The chemical problem at this site on dihydropteroate synthase, a folate-pathway enzyme, here from Actinomycetota, is that exposed strand backbone and greasy side chains lie next to charged groups. A binder has to satisfy hydrogen bonds and cover nonpolar surface without stranding a charge away from water.

The target sequence: MYKVIAENPKVQYIAMHWRAHSKNMQEHAKYTDVVKEVKEELENRVESAIAAGVNPDQLIIDPGIGFSKLAEHNWELLRNLDRLALLGYPILIGASRKRFLGELTGSSNTEDREAASIAITAMVAKQNIWAVRTHSVKPHKDAIATVNSFAKGRVST

The starting 66-residue minibinder: FELDLEELLEAGGEAILRIDDPDSIAAAFPSPDDDDDDEPPRPRLSVMRDAAGNETVIIDGAALDQ

Modelled complex:
Amino acid sequence: MYKVIAENPKVQYIAMHWRAHSKNMQEHAKYTDVVKEVKEELENRVESAIAAGVNPDQLIIDPGIGFSKLAEHNWELLRNLDRLALLGYPILIGASRKRFLGELTGSSNTEDREAASIAITAMVAKQNIWAVRTHSVKPHKDAIATVNSFAKGRVST
Amino acid sequence: FELDLEELLEAGGEAILRIDDPDSIAAAFPSPDDDDDDEPPRPRLSVMRDAAGNETVIIDGAALDQ
Repeated sequence: MYKVIAENPKVQYIAMHWRAHSKNMQEHAKYTDVVKEVKEELENRVESAIAAGVNPDQLIIDPGIGFSKLAEHNWELLRNLDRLALLGYPILIGASRKRFLGELTGSSNTEDREAASIAITAMVAKQNIWAVRTHSVKPHKDAIATVNSFAKGRVST
Repeated sequence: FELDLEELLEAGGEAILRIDDPDSIAAAFPSPDDDDDDEPPRPRLSVMRDAAGNETVIIDGAALDQ
């Protein structure tokens, strides 16, 4: 499938980290240093795409929050996005309404995770990433705008 | 297009929002694996439209490695 991406240079491809091609993905959620290992495994995936003819300018990386990971791994990745950025690709973060946030809310209802999801969007917006994947638009746009204004120290007119 | 995006999100769809240009929005149909556990992600295709009307096709391609 990399050849299809390579043949269409206007197409962008998101390489997302996950482990194993089996239904037992959680059995592979064992890391010594999750940030280092995710970075290395993403690098291998990107190199395979480039070797198949994908232009590096078409590539985006995603650490795969919640895929083959325990809650502690997700938090460590979110704290260390600057280490993933060393690969030199735009980073996309998809943490919206994920199960590890449900532990904070005391509810099984995924919509109850939205406040935590917006907080994650604000935290990662500070870390010079490319984009977030969300289940609502306006609240996350407002969070991004707030972070950007905070970083400037005042609103430009 | 605002209506179509809201309908997609109500159906469990997702949006991609750029940090440096949050008016550049892409939308994708829901993945059955949005619960983030034990299931491999499925490929999705979305189109991002910026304020100038430029379109970029995005392949969310985690499952393309299979």

All structures and outcomes here are computed from models of the interface, and none is measured. The starting binder pairs its first strand with the target around Val132 and its fourth with the target around Gln12. Each step places substitutions in the incumbent, meaning the best binder so far.

Swapped into the starting design, L9M+E39R leaves predicted binding about the same. Leu9 rests against the target's His135, and the longer methionine also reaches Ser136 and Val137, to no evident profit. Glu39 only grazes the target and Arg39 finds no steady partner, which may be why the charge reversal passes unnoticed. Neither substitution is kept.

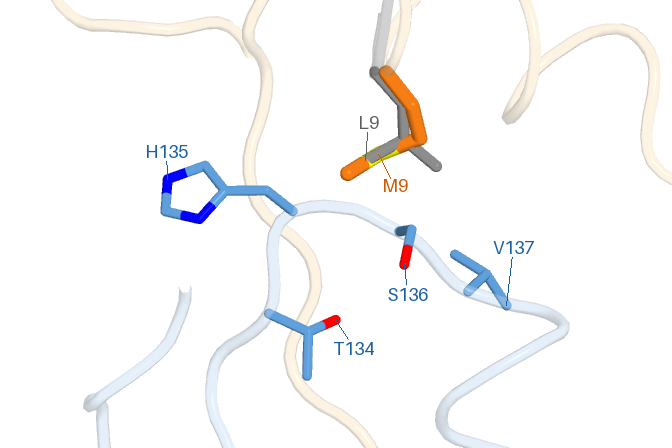
L9M beside target residues Thr134 to Val137, with the old side chain gray, the new one orange and the target's residues blue. The close-ups each come from a single predicted structure, whose polar contacts are dashed; the text goes by what most predictions agree on, which may be fewer bonds.

The I19V+E39K variant is predicted to associate as readily as the incumbent. Valine keeps the backbone pairing with the target's Trp130 and most of the nonpolar packing, trading Ile144 for Ala131 and losing a hydrogen bond to Asn148. Lys39 stays peripheral. The smaller side chain at 19 seems tolerated, but the starting design stays.

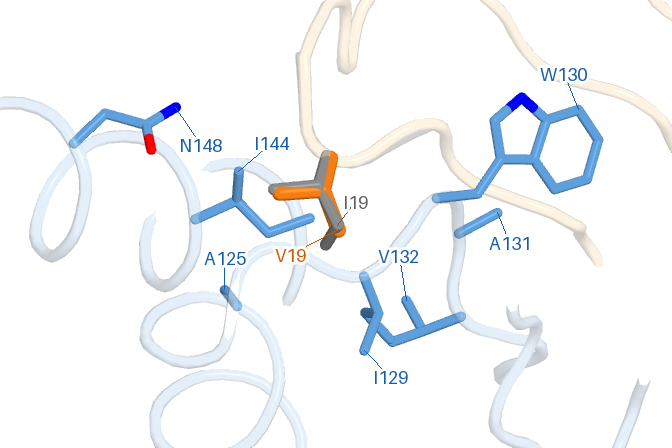
I19V among target residues including Ala125, Trp130, Ala131 and Ile144.

L17I+D37E is favorable for predicted binding and becomes the incumbent. Ile17 retains the backbone bond to the target's Val132 and the packing on Val137, while exchanging His140 for Lys141. Its beta-branched shape generally suits a strand. Where Asp37 hardly reaches the target, the longer Glu37 lies against Lys98 and Arg99 and hydrogen-bonds to the Arg99 backbone, and the binder's Asp38 gains a salt bridge to that arginine. Either substitution could be responsible.

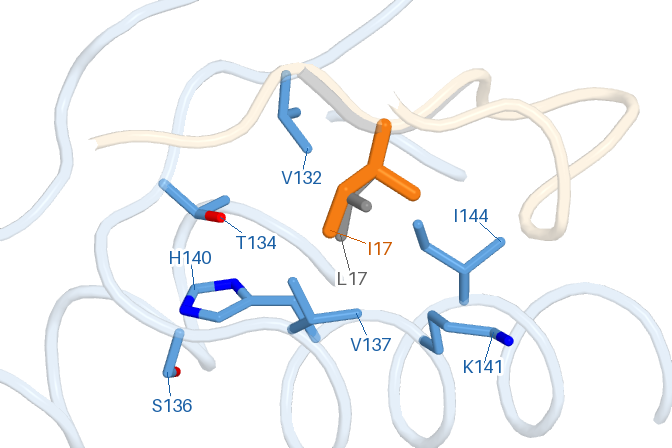
L17I with target residues including Val132, Val137, His140 and Lys141.

With R18L+D35N+G61E, the binder is likely looser than the incumbent, and the set is dropped. Leu18 still lies on the target's Trp130, Asn35 gains a hydrogen bond to Lys98, and Glu61 engages Tyr13 and forms a salt bridge with Arg45. However, the binder's Ile19, Pro40 and Ala62 all lose packing. A side chain in place of glycine may disturb the fit enough to outweigh the new polar bonds.

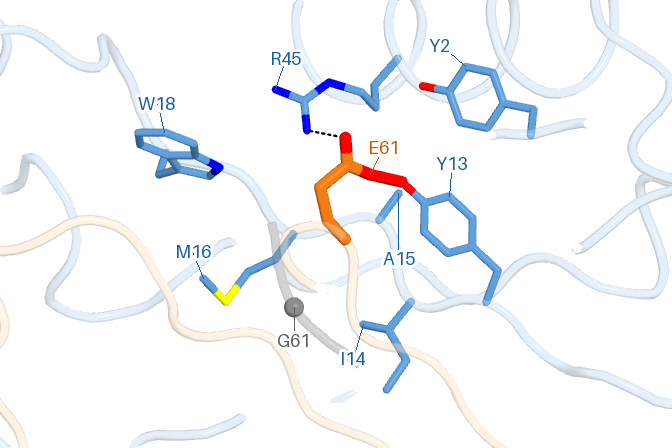
G61E near target residues including Tyr13, Ile14 and Arg45.

The binder with E14D+L64A should bind about as avidly as the incumbent, which stays. Shortening Glu14 gives up packing and a hydrogen bond with the target's His135 but adds a salt bridge to Arg133, plausibly an even trade. Leu64 has little contact to lose at this stage, and alanine likewise only skims the surface.

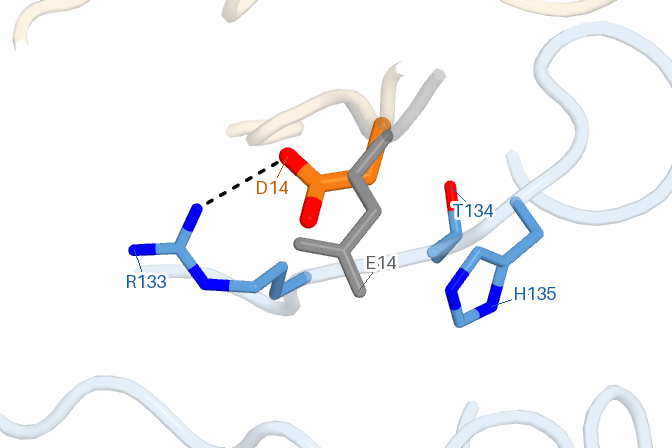
E14D alongside the target's Arg133, Thr134 and His135.

Introducing V57P+A62P boosts predicted binding, and both prolines are carried forward. Pro57 keeps valine's packing on the target's Val11 and its backbone bond to Gln12. Pro62 stays against Trp18 and adds a backbone bond to Tyr13, while the binder's Ala63 now pairs with the target's Met16. Proline has no amide hydrogen and often disrupts strands, but its carbonyl still accepts bonds, and here the rings may hold the segment in a suitable shape.

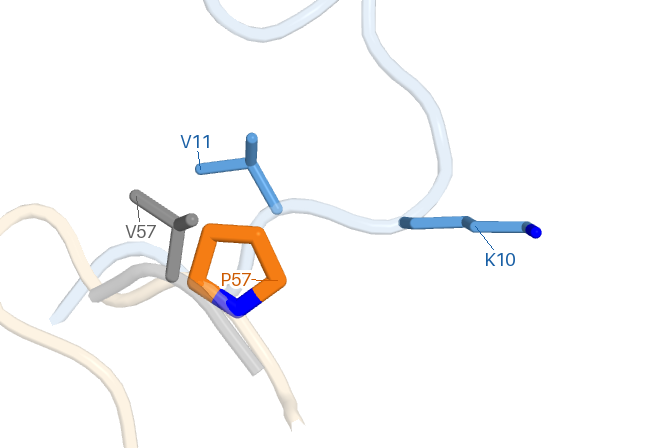
V57P next to the target's Lys10 and Val11.

The I17V+I58S variant is predicted to associate far less readily and is discarded. Val17 preserves its backbone bond but no longer reaches the target's Val137 or Lys141. Ser58 touches Gln12 instead of covering the target's Ile14, and the binder's Leu9 also loses packing. Both strands give up nonpolar contact at once, a likely cause, though the blame cannot be divided.

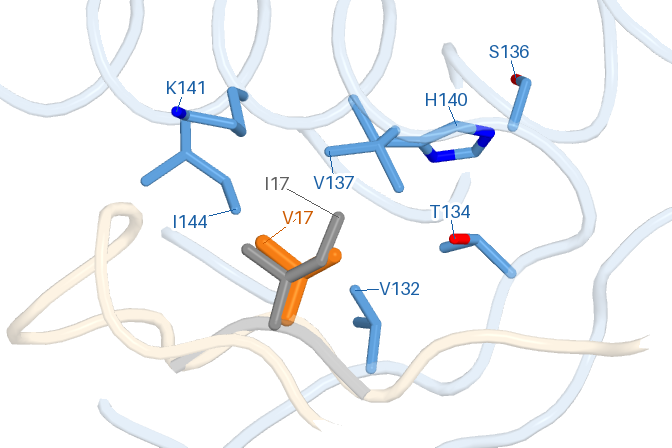
I17V with target residues including Val132, Val137 and Lys141.

E37R+D65E is neutral for predicted binding and is not kept. Arg37 loses the contacts with the target's Lys98 and Arg99, as one would expect of like charges, and the Asp38 salt bridge goes too. Glu65 touches the target's Arg45 without the salt bridge that Asp65 makes. These polar contacts therefore look dispensable, perhaps because water competes well for them.

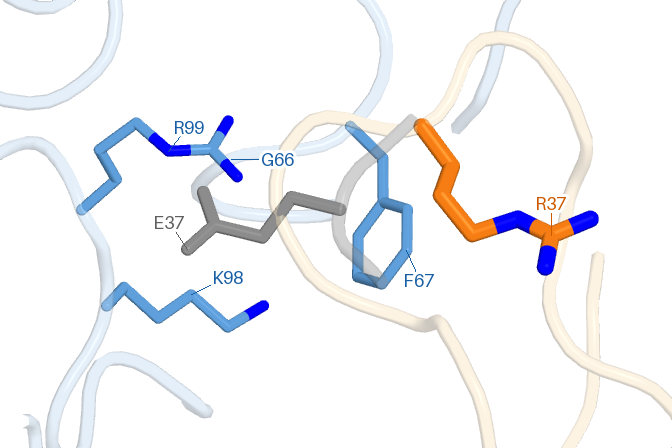
E37R near the target's Gly66, Phe67, Lys98 and Arg99.

L5V+A28I yields a binder that is likely tighter, and it takes over as incumbent. Val5 draws back from the target's Val137, whereas Ile28, on the second strand, reaches Arg133, which alanine does not. The target's His135 also switches its hydrogen bond from the binder's Glu14 to Asp35. Packing on the aliphatic stem of the arginine is a plausible gain, although A28I is not tested alone.

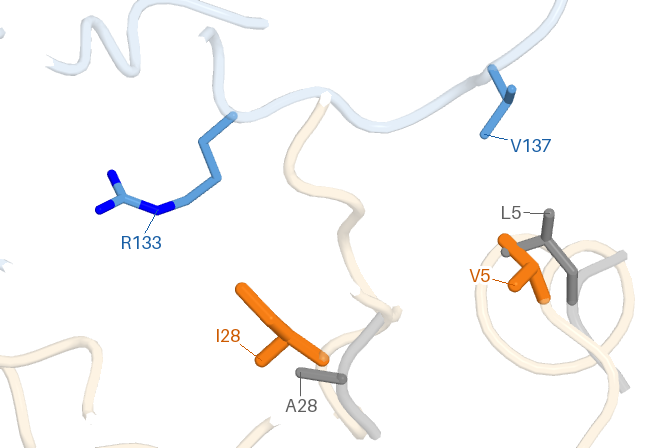
L5V and A28I with the target's Arg133 and Val137.

The binder with E6D+D36I should bind less avidly, so the incumbent stands. Both original residues only brush the target, and neither replacement makes a steady contact. Elsewhere, the binder's Asp35 loses its bond to the target's His135 and Pro41 leaves Trp18. The effect may be indirect, through the shape of the acidic loop.

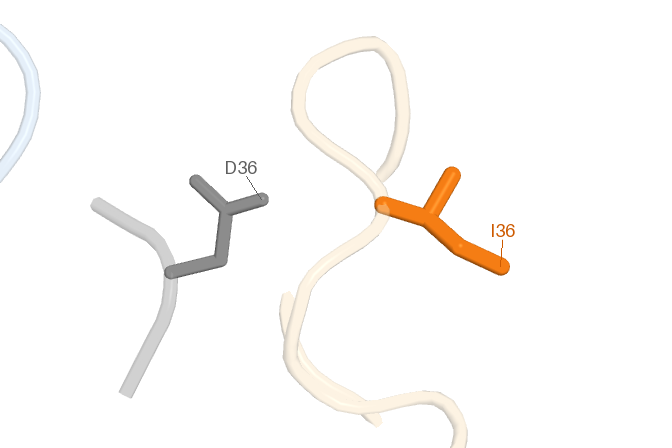
D36I, with the old binder laid onto the new pose and no target residue close enough to draw.

Placed in the incumbent, I17R+R44L severely impairs predicted binding and is rejected. Arg17 loses both the backbone bond to the target's Val132 and the packing on Val137. The whole pose shifts, and the binder's Leu9 comes away from its patch. Leu44 removes a positive charge near the target's Arg133, but any relief is swamped. A long, charged side chain probably fits poorly in the seat that Ile17 occupies.

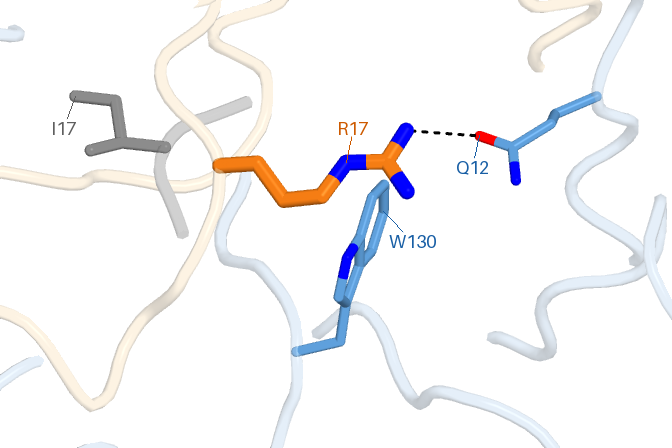
I17R, with the old binder laid onto the new pose and the target's Gln12 and Trp130 drawn.

The L9N+E39W+L64M variant is predicted to associate less readily and is set aside. Leu9 by now covers the target's His135, Ser136 and Val137, while the small, polar asparagine just skims His135. Met64 exchanges packing on Met1 and Tyr2 for a backbone bond to Tyr2. Trp39 finds the target's Met25, apparently too little to offset the packing lost elsewhere.

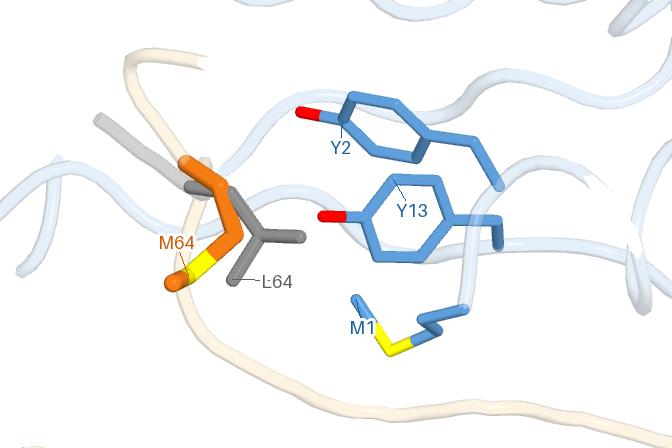
L64M beside the target's Met1, Tyr2 and Tyr13.

D20N+D34A+L64F is favorable in the prediction, and all three substitutions enter the incumbent. Phe64 packs on the target's Met1 and Trp18 and makes a backbone bond to Tyr2, whereas leucine packs on Met1 and Tyr2. Asn20 and Ala34 replace uninvolved aspartates and make only glancing contact. An aromatic ring against tryptophan is an attractive explanation, but shedding negative charge could also contribute.

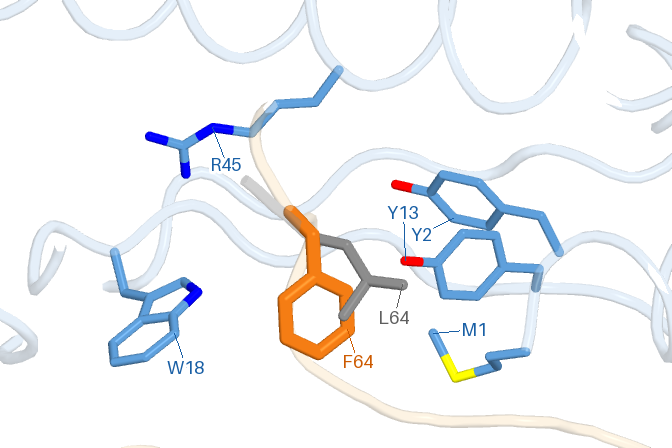
L64F among the target's Met1, Tyr2, Tyr13, Trp18 and Arg45.

With P57R+P62R, the binder is likely looser, so the prolines stay. Arg57 keeps the backbone bond to the target's Gln12 but loses the packing on Val11. Arg62 reproduces proline's contacts with Tyr13 and Trp18. With so much preserved, the cost may lie in the uncovered valine or in a more flexible backbone.

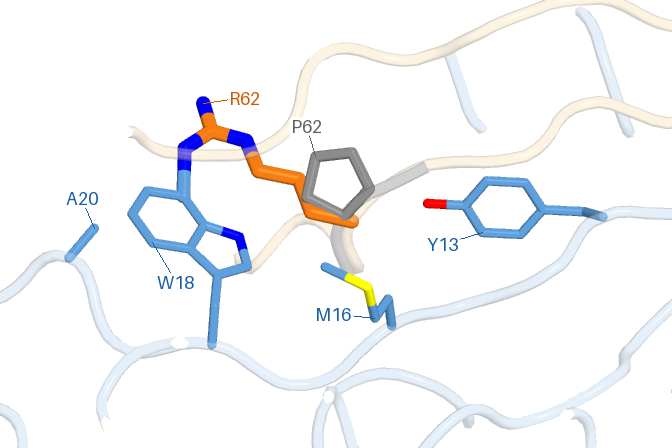
P62R near the target's Tyr13, Met16, Trp18 and Ala20.

The binder with I17M+E37D+P57I should bind less avidly and is not carried forward. Met17 adds contacts with the target's His140 and Lys141, and Ile57 matches those of proline. Asp37 falls away from Gly66, Lys98 and Arg99, but losing that patch costs little with E37R+D65E. Greater flexibility at 17 or 57 may therefore matter, though the contacts do not settle it.

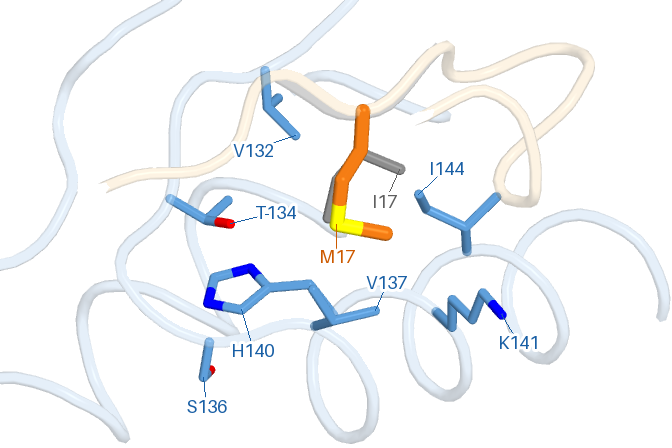
I17M with target residues including Val132, Val137, His140 and Lys141.

Swapping in I16L+I25Q+R44A sharply impairs predicted binding, and the incumbent remains. Leu16 touches the target's Leu92 and Arg133 just as isoleucine does, position 25 stays marginal, and the binder's Arg18 loses a hydrogen bond to the target's Trp130 backbone. These changes hardly explain so large a drop. Notably, both variants lacking Arg44 fare very poorly despite removing an apparent repulsion, so it may support the binder's own structure.

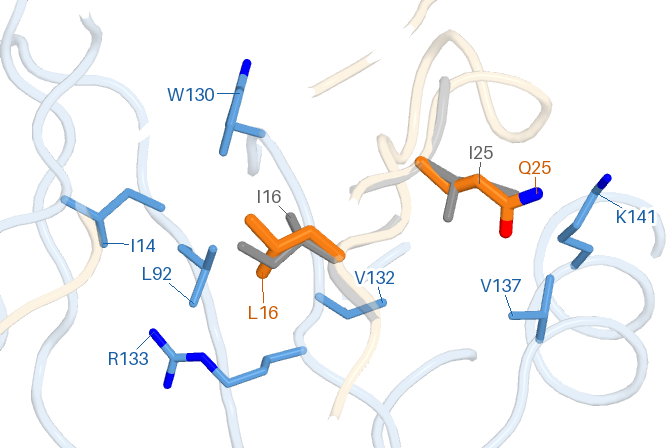
I16L and I25Q with target residues including Leu92, Arg133, Val137 and Lys141.

The I19M+P40K variant is predicted to associate as readily as the incumbent and is not adopted. Met19 keeps all of isoleucine's contacts and adds the target's Val124, while Lys40 lies against Trp18 as proline does. Taken with the valine result, this suggests that the pocket around position 19 accepts nonpolar side chains of several sizes.

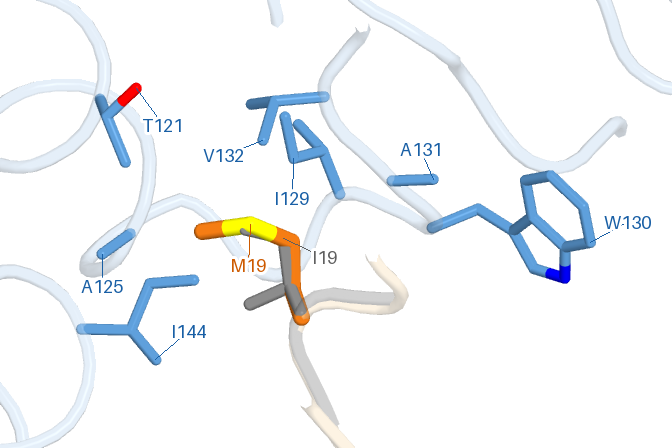
I19M among target residues including Ala125, Ile129, Trp130 and Ile144.

A15D+Q66H is strongly unfavorable for predicted binding and is discarded. Asp15 keeps the backbone bond to the target's Thr134 but presses a carboxylate against nonpolar Val137, and the binder's Leu9 loses His135 and Ser136. His66, at the chain end, merely swaps packing on the target's Ser48 for a backbone bond. Partly burying the new charge is the likelier culprit.

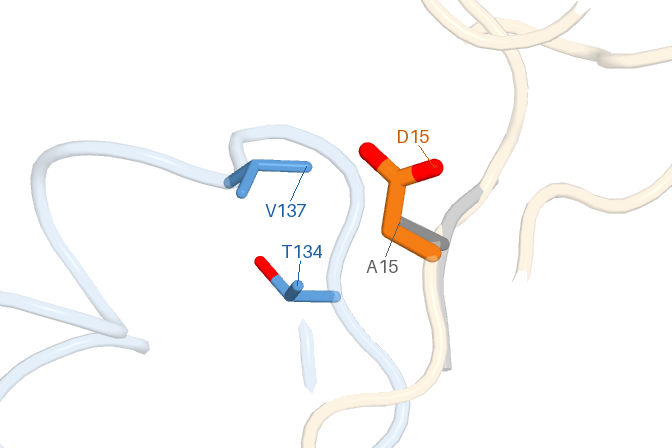
A15D beside the target's Thr134 and Val137.

L9Q+E14H gives a binder that is likely looser, and the incumbent holds. Gln9 retains only the target's Ser136, leaving His135 and Val137. His14 keeps glutamate's packing and adds a hydrogen bond to the target's His135, but the binder's Ile28 loses Arg133. As with asparagine, and unlike methionine, a polar residue at 9 accompanies a decline, which points to a need for nonpolar cover there.

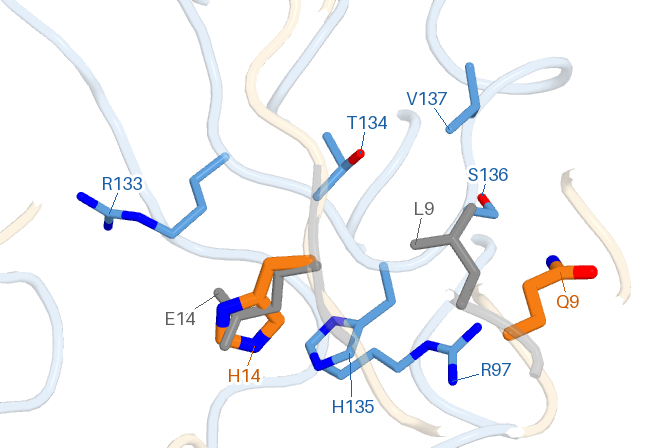
E14H and L9Q with target residues including Arg133, His135, Ser136 and Val137.

The best design overall carries L5V+L17I+D20N+A28I+D34A+D37E+V57P+A62P+L64F. It is predicted to bind far better than the start, with a confidently modelled interface.

Its sequence: FELDVEELLEAGGEAIIRINDPDSIAAIFPSPDADDEDEPPRPRLSVMRDAAGNETPIIDGPAFDQ

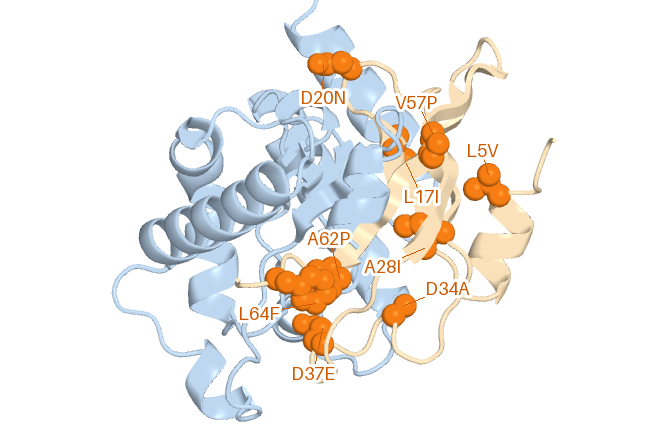
The whole final complex, with the target pale blue, the binder pale orange and the side chains that differ from the start as orange spheres.

The predictions favor a binder that pairs backbone with two stretches of this target: binder positions 15, 17 and 19 against Thr134, Val132 and Trp130, and positions 57 to 63 along Gln12 to Met16. On the first stretch, they favor a small uncharged residue at 15, isoleucine at 17 and a nonpolar side chain at 19, with leucine or methionine at 9 covering the target's His135 to Val137. On the second, they favor prolines at 57 and 62, nonpolar residues at 58 and 59, glycine at 61 and phenylalanine at 64 against the target's Met1 and Trp18. Isoleucine at 28, facing the target's Arg133, also belongs to the favored set. Since every substitution arrives with others, these individual preferences remain inferences.

The models argue against charge at 15 or 17, polar residues at 9, and shrinking 17 and 58 together. They also give no support to removing the binder's Arg44 just because it looks repulsive. Extra salt bridges around the rim bring no reliable predicted gain, so the priority is intact strand pairing with close nonpolar packing beside it.